# Redesigning a minibinder against a DUF4325 domain-containing protein

The target is a bacterial DUF4325 domain-containing protein, and the binder is a minibinder of 78 residues.

Target sequence: MVIKITDHVTRCHTNNDGEKIFNLIKPLIDKGNKVELSFNGIDSITSSFVNSAFIELLQYFEFSHIRSRLNFISTNKSINQIIRKRFKFETEDRQKLELREAI

Starting binder sequence: NPYIDFLIRVIREALARMTGDPRRDREYYRRLERATRRVLENPELPSYERRAHELFLDAIEEGDYRQVRRFGRYILAQ

Computed backbone of the complex, before any changes:
Amino acid sequence: MVIKITDHVTRCHTNNDGEKIFNLIKPLIDKGNKVELSFNGIDSITSSFVNSAFIELLQYFEFSHIRSRLNFISTNKSINQIIRKRFKFETEDRQKLELREAI
Amino acid sequence: NPYIDFLIRVIREALARMTGDPRRDREYYRRLERATRRVLENPELPSYERRAHELFLDAIEEGDYRQVRRFGRYILAQ
Repeated sequence: MVIKITDHVTRCHTNNDGEKIFNLIKPLIDKGNKVELSFNGIDSITSSFVNSAFIELLQYFEFSHIRSRLNFISTNKSINQIIRKRFKFETEDRQKLELREAI
Repeated sequence: NPYIDFLIRVIREALARMTGDPRRDREYYRRLERATRRVLENPELPSYERRAHELFLDAIEEGDYRQVRRFGRYILAQ
């Protein structure tokens, strides 16, 4: 299934923009659907958008499940970099923080 | 490292004093940005520390109060 982001939000800048995309994709991923998100018409995004739209999925799913179900298309270097950086932090550094808080 | 120590002091003050109102918090955002950029100038900063500080700076520049607090707490916990 292909979802065009511009059909649902004008831009990818705020936490509210991200929440709209999250609410659309989370139920589909929960059912095990494969979702392709198209960034066609979007040239930049923020960390706030990525956090609310995609990082929030980690509260409900393992990263391996998200990666197998959610694919980003029509991106650019900037968009890919922000998404990768944000997921890398959450999947590597969040695990470190949880281990340190066990004391 | 005096830049990390200074950033930690700015973070502690910001977490204690910031209100969530971008107009009232403007000076804290300026101070956090400047201190964080100083830390990021270290070319030998380990990659995961660099990543944490870069994401902190992103939150600061975006005015994202919740994320500034989250990353600020993470940095203090180091």

Everything below, complex structures and binding effects alike, was computed; nothing was measured at the bench.

## Round 1: E49S and R66K

The first round made two mutations in the binder, E49S in helix 3 and R66K in helix 4. Together they were predicted to stabilize the complex by a large margin, and both were carried forward. Neither position offers an obvious reason. E49 had no steady contact with the target, and neither did S49. R66 had only grazed the target's N15 and S52, and K66 lost even that. The gains appeared elsewhere on helix 3, where the binder's E54 formed a salt bridge with the target's K85 and D58 settled against S47. Those shifts may account for part of the benefit, but the pair cannot be separated.

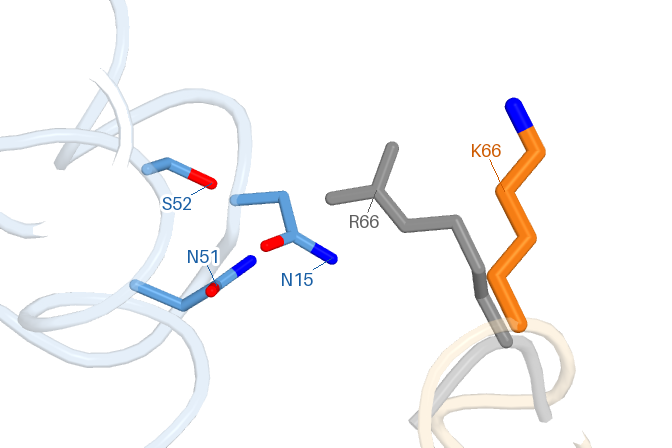
Close-up of R66K, with the old side chain in gray, the new one in orange and the target's N15, N51 and S52 in blue. Throughout, dashed lines are the polar contacts of just the one model drawn; only those that persist from model to model count as bonds in the text.

## Round 2: A52L and L55M

Next came two changes on helix 3 of the current lead, A52L and L55M. Predicted affinity fell sharply, so neither was kept. A52 had touched the target's F89 only lightly, while L52 pressed against both F89 and L97. M55 kept L55's contacts with R86 and F89 but lost the one with K85. Y48 also gained contacts with L97 and R100, and D58 came away from S47. More contact did not mean a better prediction here; perhaps the larger side chain at 52 crowded a close-fitting surface.

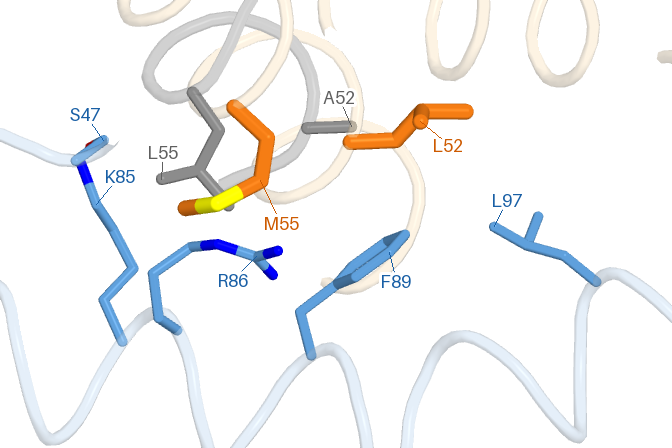
Close-up of A52L and L55M beside the target's S47, K85, R86, F89 and L97.

## Round 3: E54Y and F71E

This round paired E54Y in helix 3 with F71E in helix 4. The combination is expected to hurt binding badly, and the current lead stood. E54 had been paired with the target's K85, and Y54 found no steady partner. F71 had rested on F89; E71 instead reached a salt bridge with R94 while sitting near the like-charged E90. The binder's R51 also lost its contacts with K85 and K88. A likely reason is that the new pair gave up both a charge match and an aromatic contact, though the share of each mutation is unknown.

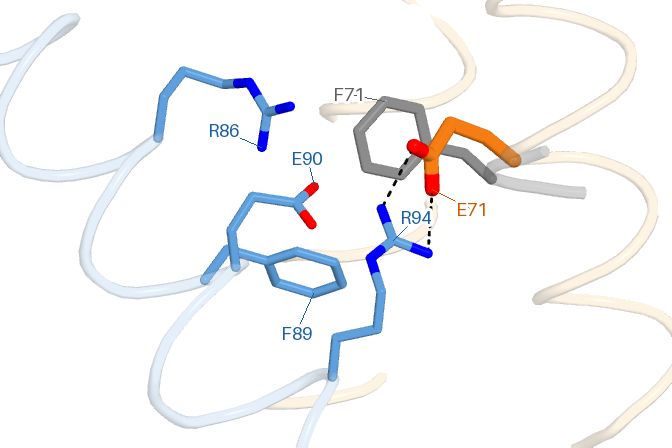
Close-up of F71E with the target's R86, F89, E90 and R94.

## Round 4: Y48E and R51Q

Two neighbors on helix 3 changed together, Y48E and R51Q. The double mutant was predicted to destabilize the complex strongly and was dropped. In the current lead, Y48 made slight contact with the target's D93. R51 lay along K85 and K88, close to the like charge of K88, and formed a salt bridge with D93. The model did not place the variant reliably, so its new contacts cannot be read. Charge offers a plausible reason: E48 would bring a negative group toward D93, and Q51 cannot form a salt bridge with it.

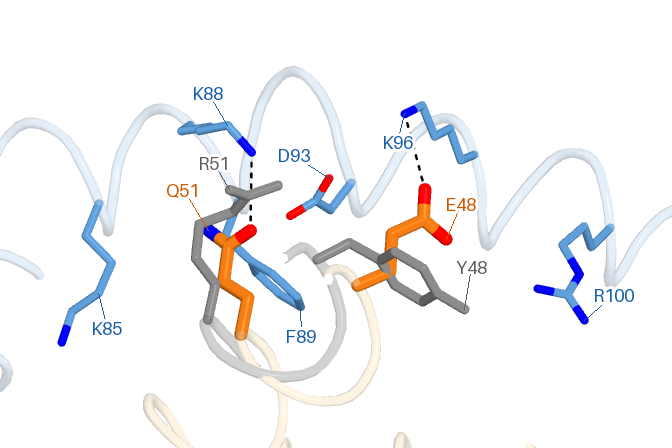
Close-up of Y48E and R51Q with the target's K85, K88, F89, D93, K96 and R100.

## Round 5: R51D

R51D was tested alone. Predicted affinity fell, though not as steeply as in the preceding rounds, and R51 stayed. The reversed charge gave up the salt bridge with the target's D93 and made a new one with K88. A52 gained contact with F89 and Q67 with N51, while Y74 let go of L97. The new salt bridge may have offset part of the loss, but on this prediction it did not replace what arginine provided.

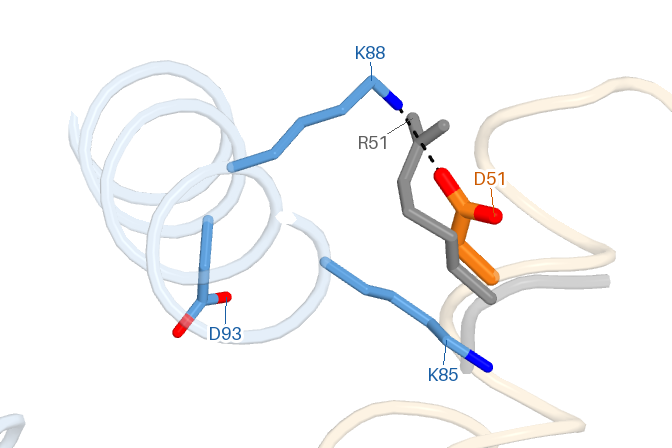
Close-up of R51D with the target's K85, K88 and D93.

## Round 6: E54L and D58Q

Here two acidic residues of helix 3 were replaced, through E54L and D58Q. The change is expected to hurt binding by a wide margin, so both acids remained. E54 had formed a salt bridge with the target's K85, and D58 had hydrogen-bonded to S47 and rested against it. The variant's placement was too uncertain to show what L54 and Q58 would do. Removing two negative charges near a lysine is a reasonable explanation, without saying which mattered more.

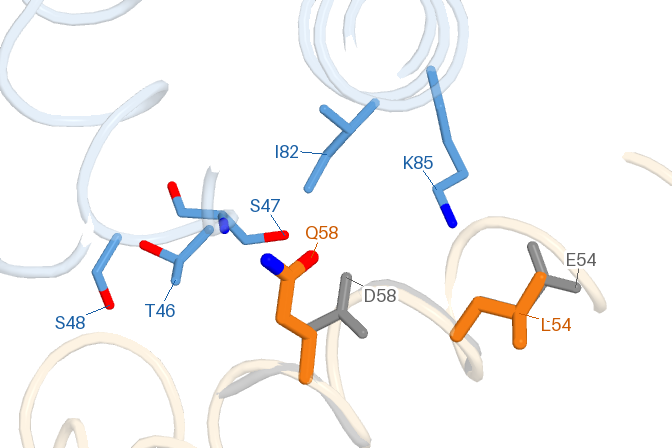
Close-up of E54L and D58Q, laid onto the earlier design's pose, with the target's T46, S47, S48, I82 and K85.

## Round 7: D58E and F71H

D58E in helix 3 was combined with F71H in helix 4. Predicted affinity dropped heavily, and the current lead was unchanged. D58 had its hydrogen bond to the target's S47, and F71 its contact with F89. Again the model gave no dependable position for the variant. D58E keeps the charge but lengthens the side chain, while F71H swaps a greasy ring for a more polar one; either could plausibly disturb the fit.

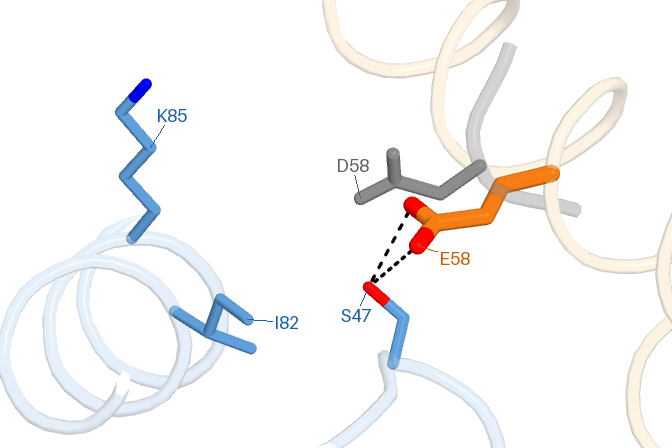
Close-up of D58E with the target's S47, I82 and K85.

## Round 8: R51I

R51I put a branched, uncharged side chain at position 51. It was predicted to destabilize the complex greatly and was set aside. I51 moved onto the target's F89, as did A52, but the contacts with K85 and K88 and the salt bridge with D93 disappeared. E54 also lost its salt bridge with K85. The inference is that added hydrophobic contact did not make up for the lost charge pairing.

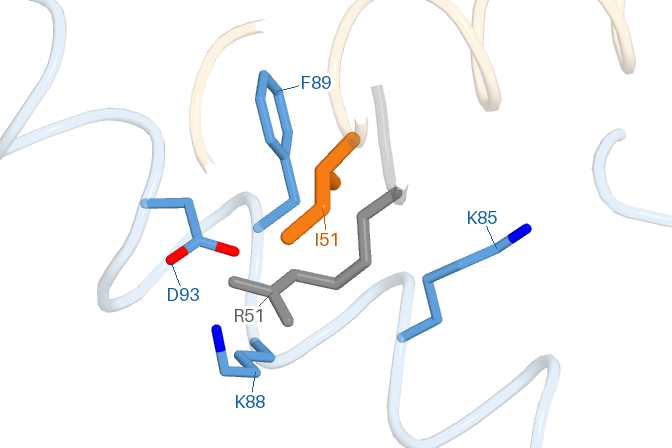
Close-up of R51I with the target's K85, K88, F89 and D93.

## Round 9: E62Q

E62Q, also on helix 3, exchanged a negative side chain for a neutral one of nearly the same size. A large loss of affinity was predicted, and E62 was retained. That glutamate had touched the target's T46 and S47, hydrogen-bonded to the backbone of S47 and S48, and bonded to the S48 side chain as well. The variant could not be placed with confidence. Since size barely changed, the missing charge, which can strengthen hydrogen bonds, is the likeliest reason.

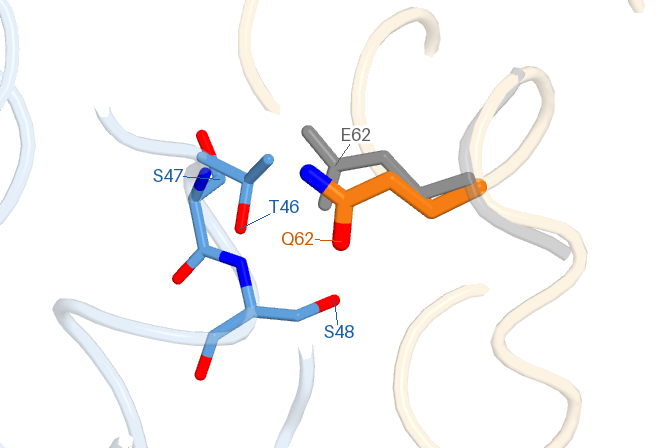
Close-up of E62Q, laid onto the earlier design's pose, with the target's T46, S47 and S48.

## Round 10: S47D and Q67M

This round joined S47D on the binder's helix 3 to Q67M on helix 4. The pair is expected to help, and both mutations entered the current lead. Neither S47 nor D47 of the binder made steady contact with the target. Q67 had hydrogen-bonded to the target's R86; M67 instead lay lightly against N51 and R86. Nearby, F71 gained contact with R86, while R70 lost a salt bridge with E90. The contacts do not clearly explain the improvement, nor which mutation produced it.

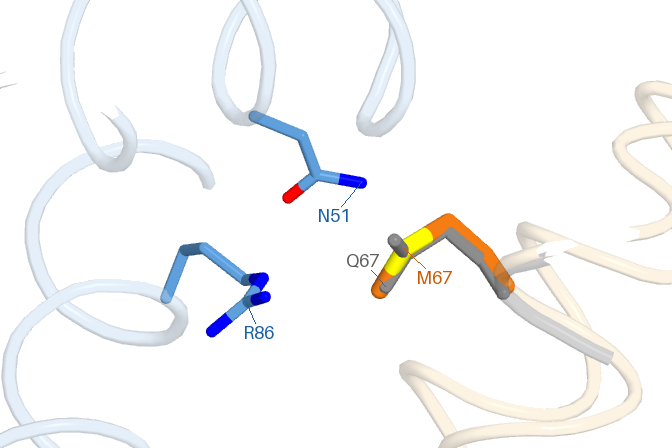
Close-up of Q67M with the target's N51 and R86.

## Round 11: R70Y

R70Y changed one residue of helix 4. Predicted affinity rose, and Y70 was carried forward. R70 had been sitting near the target's R86, a like charge. Y70 lay against F89 and E90 and hydrogen-bonded to E90. Because this mutation was made alone, the gain belongs to it, probably through relief of the repulsion and a ring that suits F89.

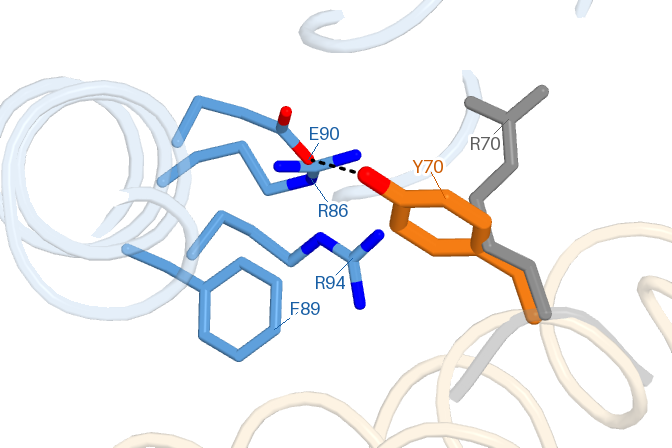
Close-up of R70Y with the target's R86, F89, E90 and R94.

## Round 12: R51S

R51S returned to position 51 with a small polar side chain. It was predicted to destabilize the complex by a large margin, leaving R51 in place. S51 kept only a faint touch on the target's D93, with no salt bridge and nothing on K85 or K88. Y74 lost D93 and A77 lost L97. Serine is probably too short, and carries no charge, to do arginine's work.

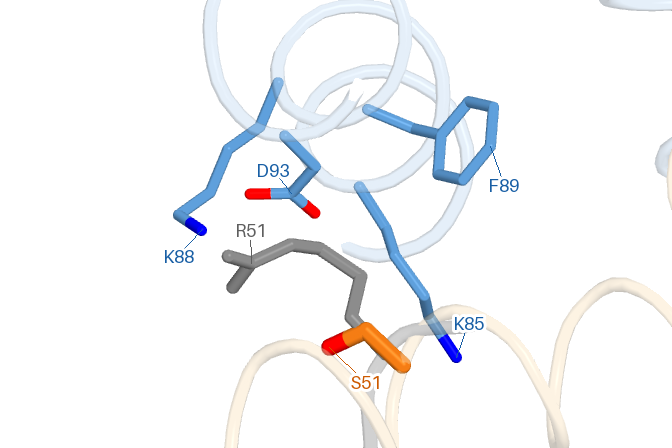
Close-up of R51S with the target's K85, K88, F89 and D93.

## Round 13: Y48F and L55M

Two helix 3 mutations, Y48F and L55M, were tried together. They are expected to hurt binding severely, and neither was adopted. F48 actually made fuller contact than Y48, reaching the target's D93 and R100, and M55 touched the same K85, R86 and F89 as L55. E62 gained a hydrogen bond to S47, and Q78 met L97. Against that, Y70 lost F89, Y74 lost D93 and A77 lost L97. Those helix 4 losses may contribute, but the local contacts do not explain so large a drop.

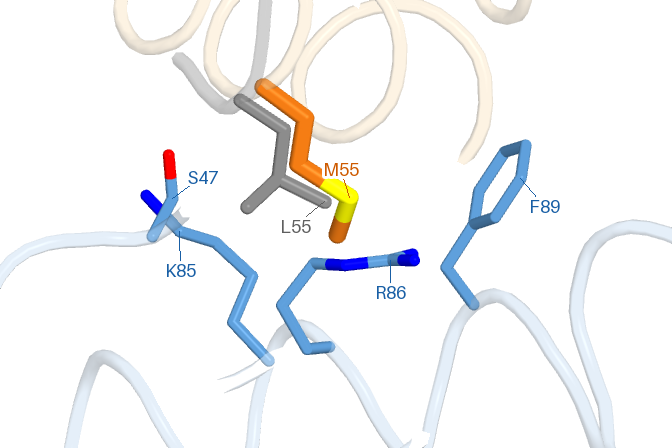
Close-up of L55M with the target's S47, K85, R86 and F89.

## Round 14: R51Y and E62N

R51Y and E62N altered two contact residues on helix 3. Predicted affinity fell by a large amount, and the current lead held. The whole binder shifted in the model. Y51 touched K85 and F89 and hydrogen-bonded to the backbone of R86, but the salt bridge with D93 was gone. N62 contacted S48, bonding to its side chain and to the backbone of N15. D58 picked up bonds to S48, whereas E54 lost its salt bridge with K85. New polar contacts apparently did not repay the lost charge pairs.

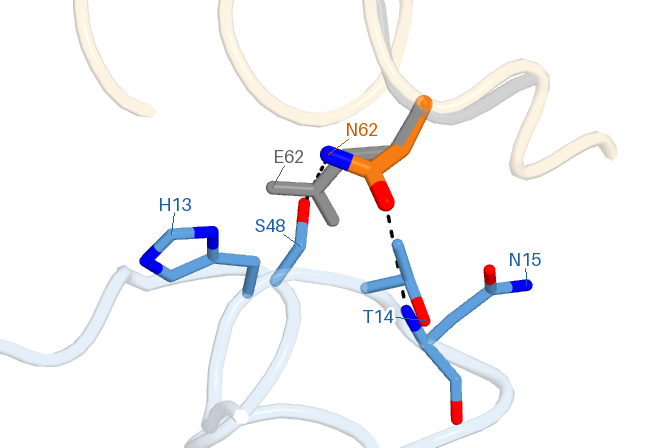
Close-up of E62N, with the old binder laid onto the new pose, beside the target's H13, T14, N15 and S48.

## Round 15: R51V and L55I

This pair, R51V and L55I, placed two branched side chains on helix 3. It was predicted to destabilize the complex strongly and was not kept. V51 lay on the target's F89 but lost K85, K88 and D93. I55 preserved L55's contacts with K85, R86 and F89. E54 lost its salt bridge with K85, and Y70 lost both F89 and its bond to E90. Loss of the charge at 51 is the simplest explanation, although L55I may have contributed.

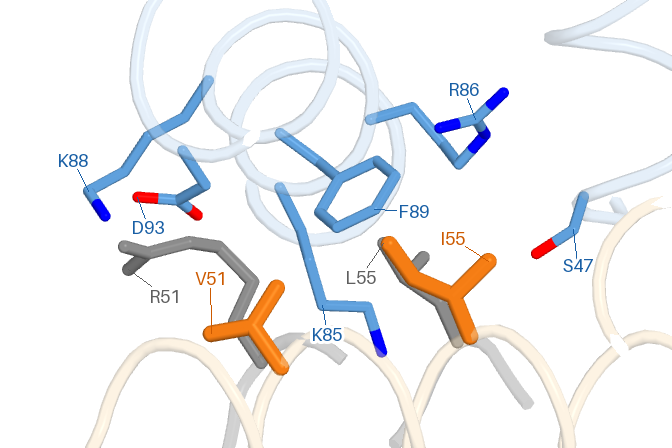
Close-up of R51V and L55I with the target's S47, K85, R86, K88, F89 and D93.

## Round 16: E41A and P43A

E41A, in helix 2, and P43A, in the loop after it, lay away from the interface. The double mutant is expected to hurt binding, though less than most of the others set aside, and it was not adopted. None of the four residues, old or new, had steady contact with the target, and E62 even gained a hydrogen bond to S47. Contacts do not explain the result. Losing proline may have loosened the binder's own loop.

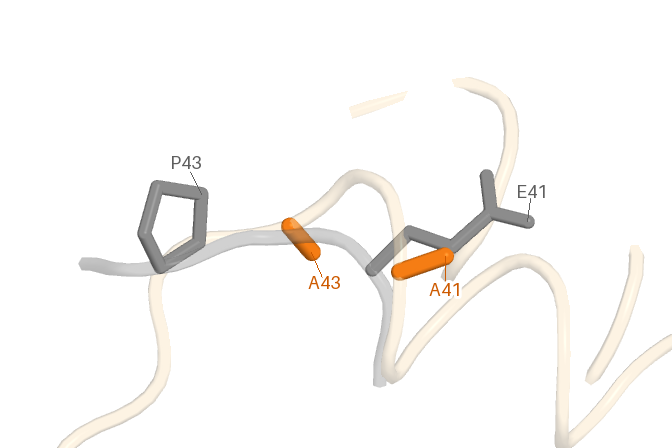
Close-up of E41A and P43A, with no target residue near enough to be drawn.

## The final design

The best design was the lead from the R70Y round. It carries S47D, E49S, R66K, Q67M and R70Y, and is predicted to bind far better than the start.

Final binder sequence: NPYIDFLIRVIREALARMTGDPRRDREYYRRLERATRRVLENPELPDYSRRAHELFLDAIEEGDYKMVRYFGRYILAQ

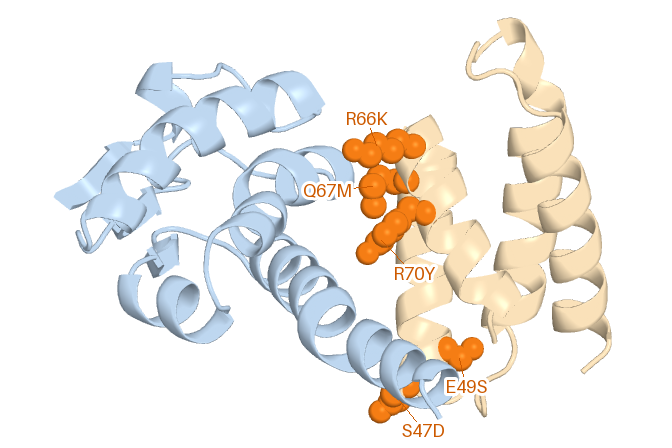
The whole final complex, with the target in pale blue, the binder in pale orange and the side chains that differ from the start as orange spheres.

## What this target wants from a binder

The predictions favor a helix 3 that matches the target's charges. Position 51 has the best support: arginine, paired with the target's D93, outperformed every replacement tried, whether acidic, neutral, small or greasy. Position 62 wants glutamate facing S47 and S48, since glutamine alone was costly. Acids at 54 and 58, near K85 and S47, also look worth keeping, but they were changed only in pairs.

Around F89, the predictions favor a close hydrophobic and aromatic fit. Y70 is the clearest gain, and it also bonds to E90. Keeping A52, L55 and F71 is prudent, though none was tested alone; the same doubt applies to Y48. Y74 and A77 add contacts with L97 in the final model but were never varied.

The main things to avoid are a positive charge at 70 near R86, loss of the arginine at 51, and the assumption that more contact means tighter binding. Finally, residues away from the interface deserve care: E49S with R66K, and E41A with P43A, shifted the predictions without direct contacts to explain them.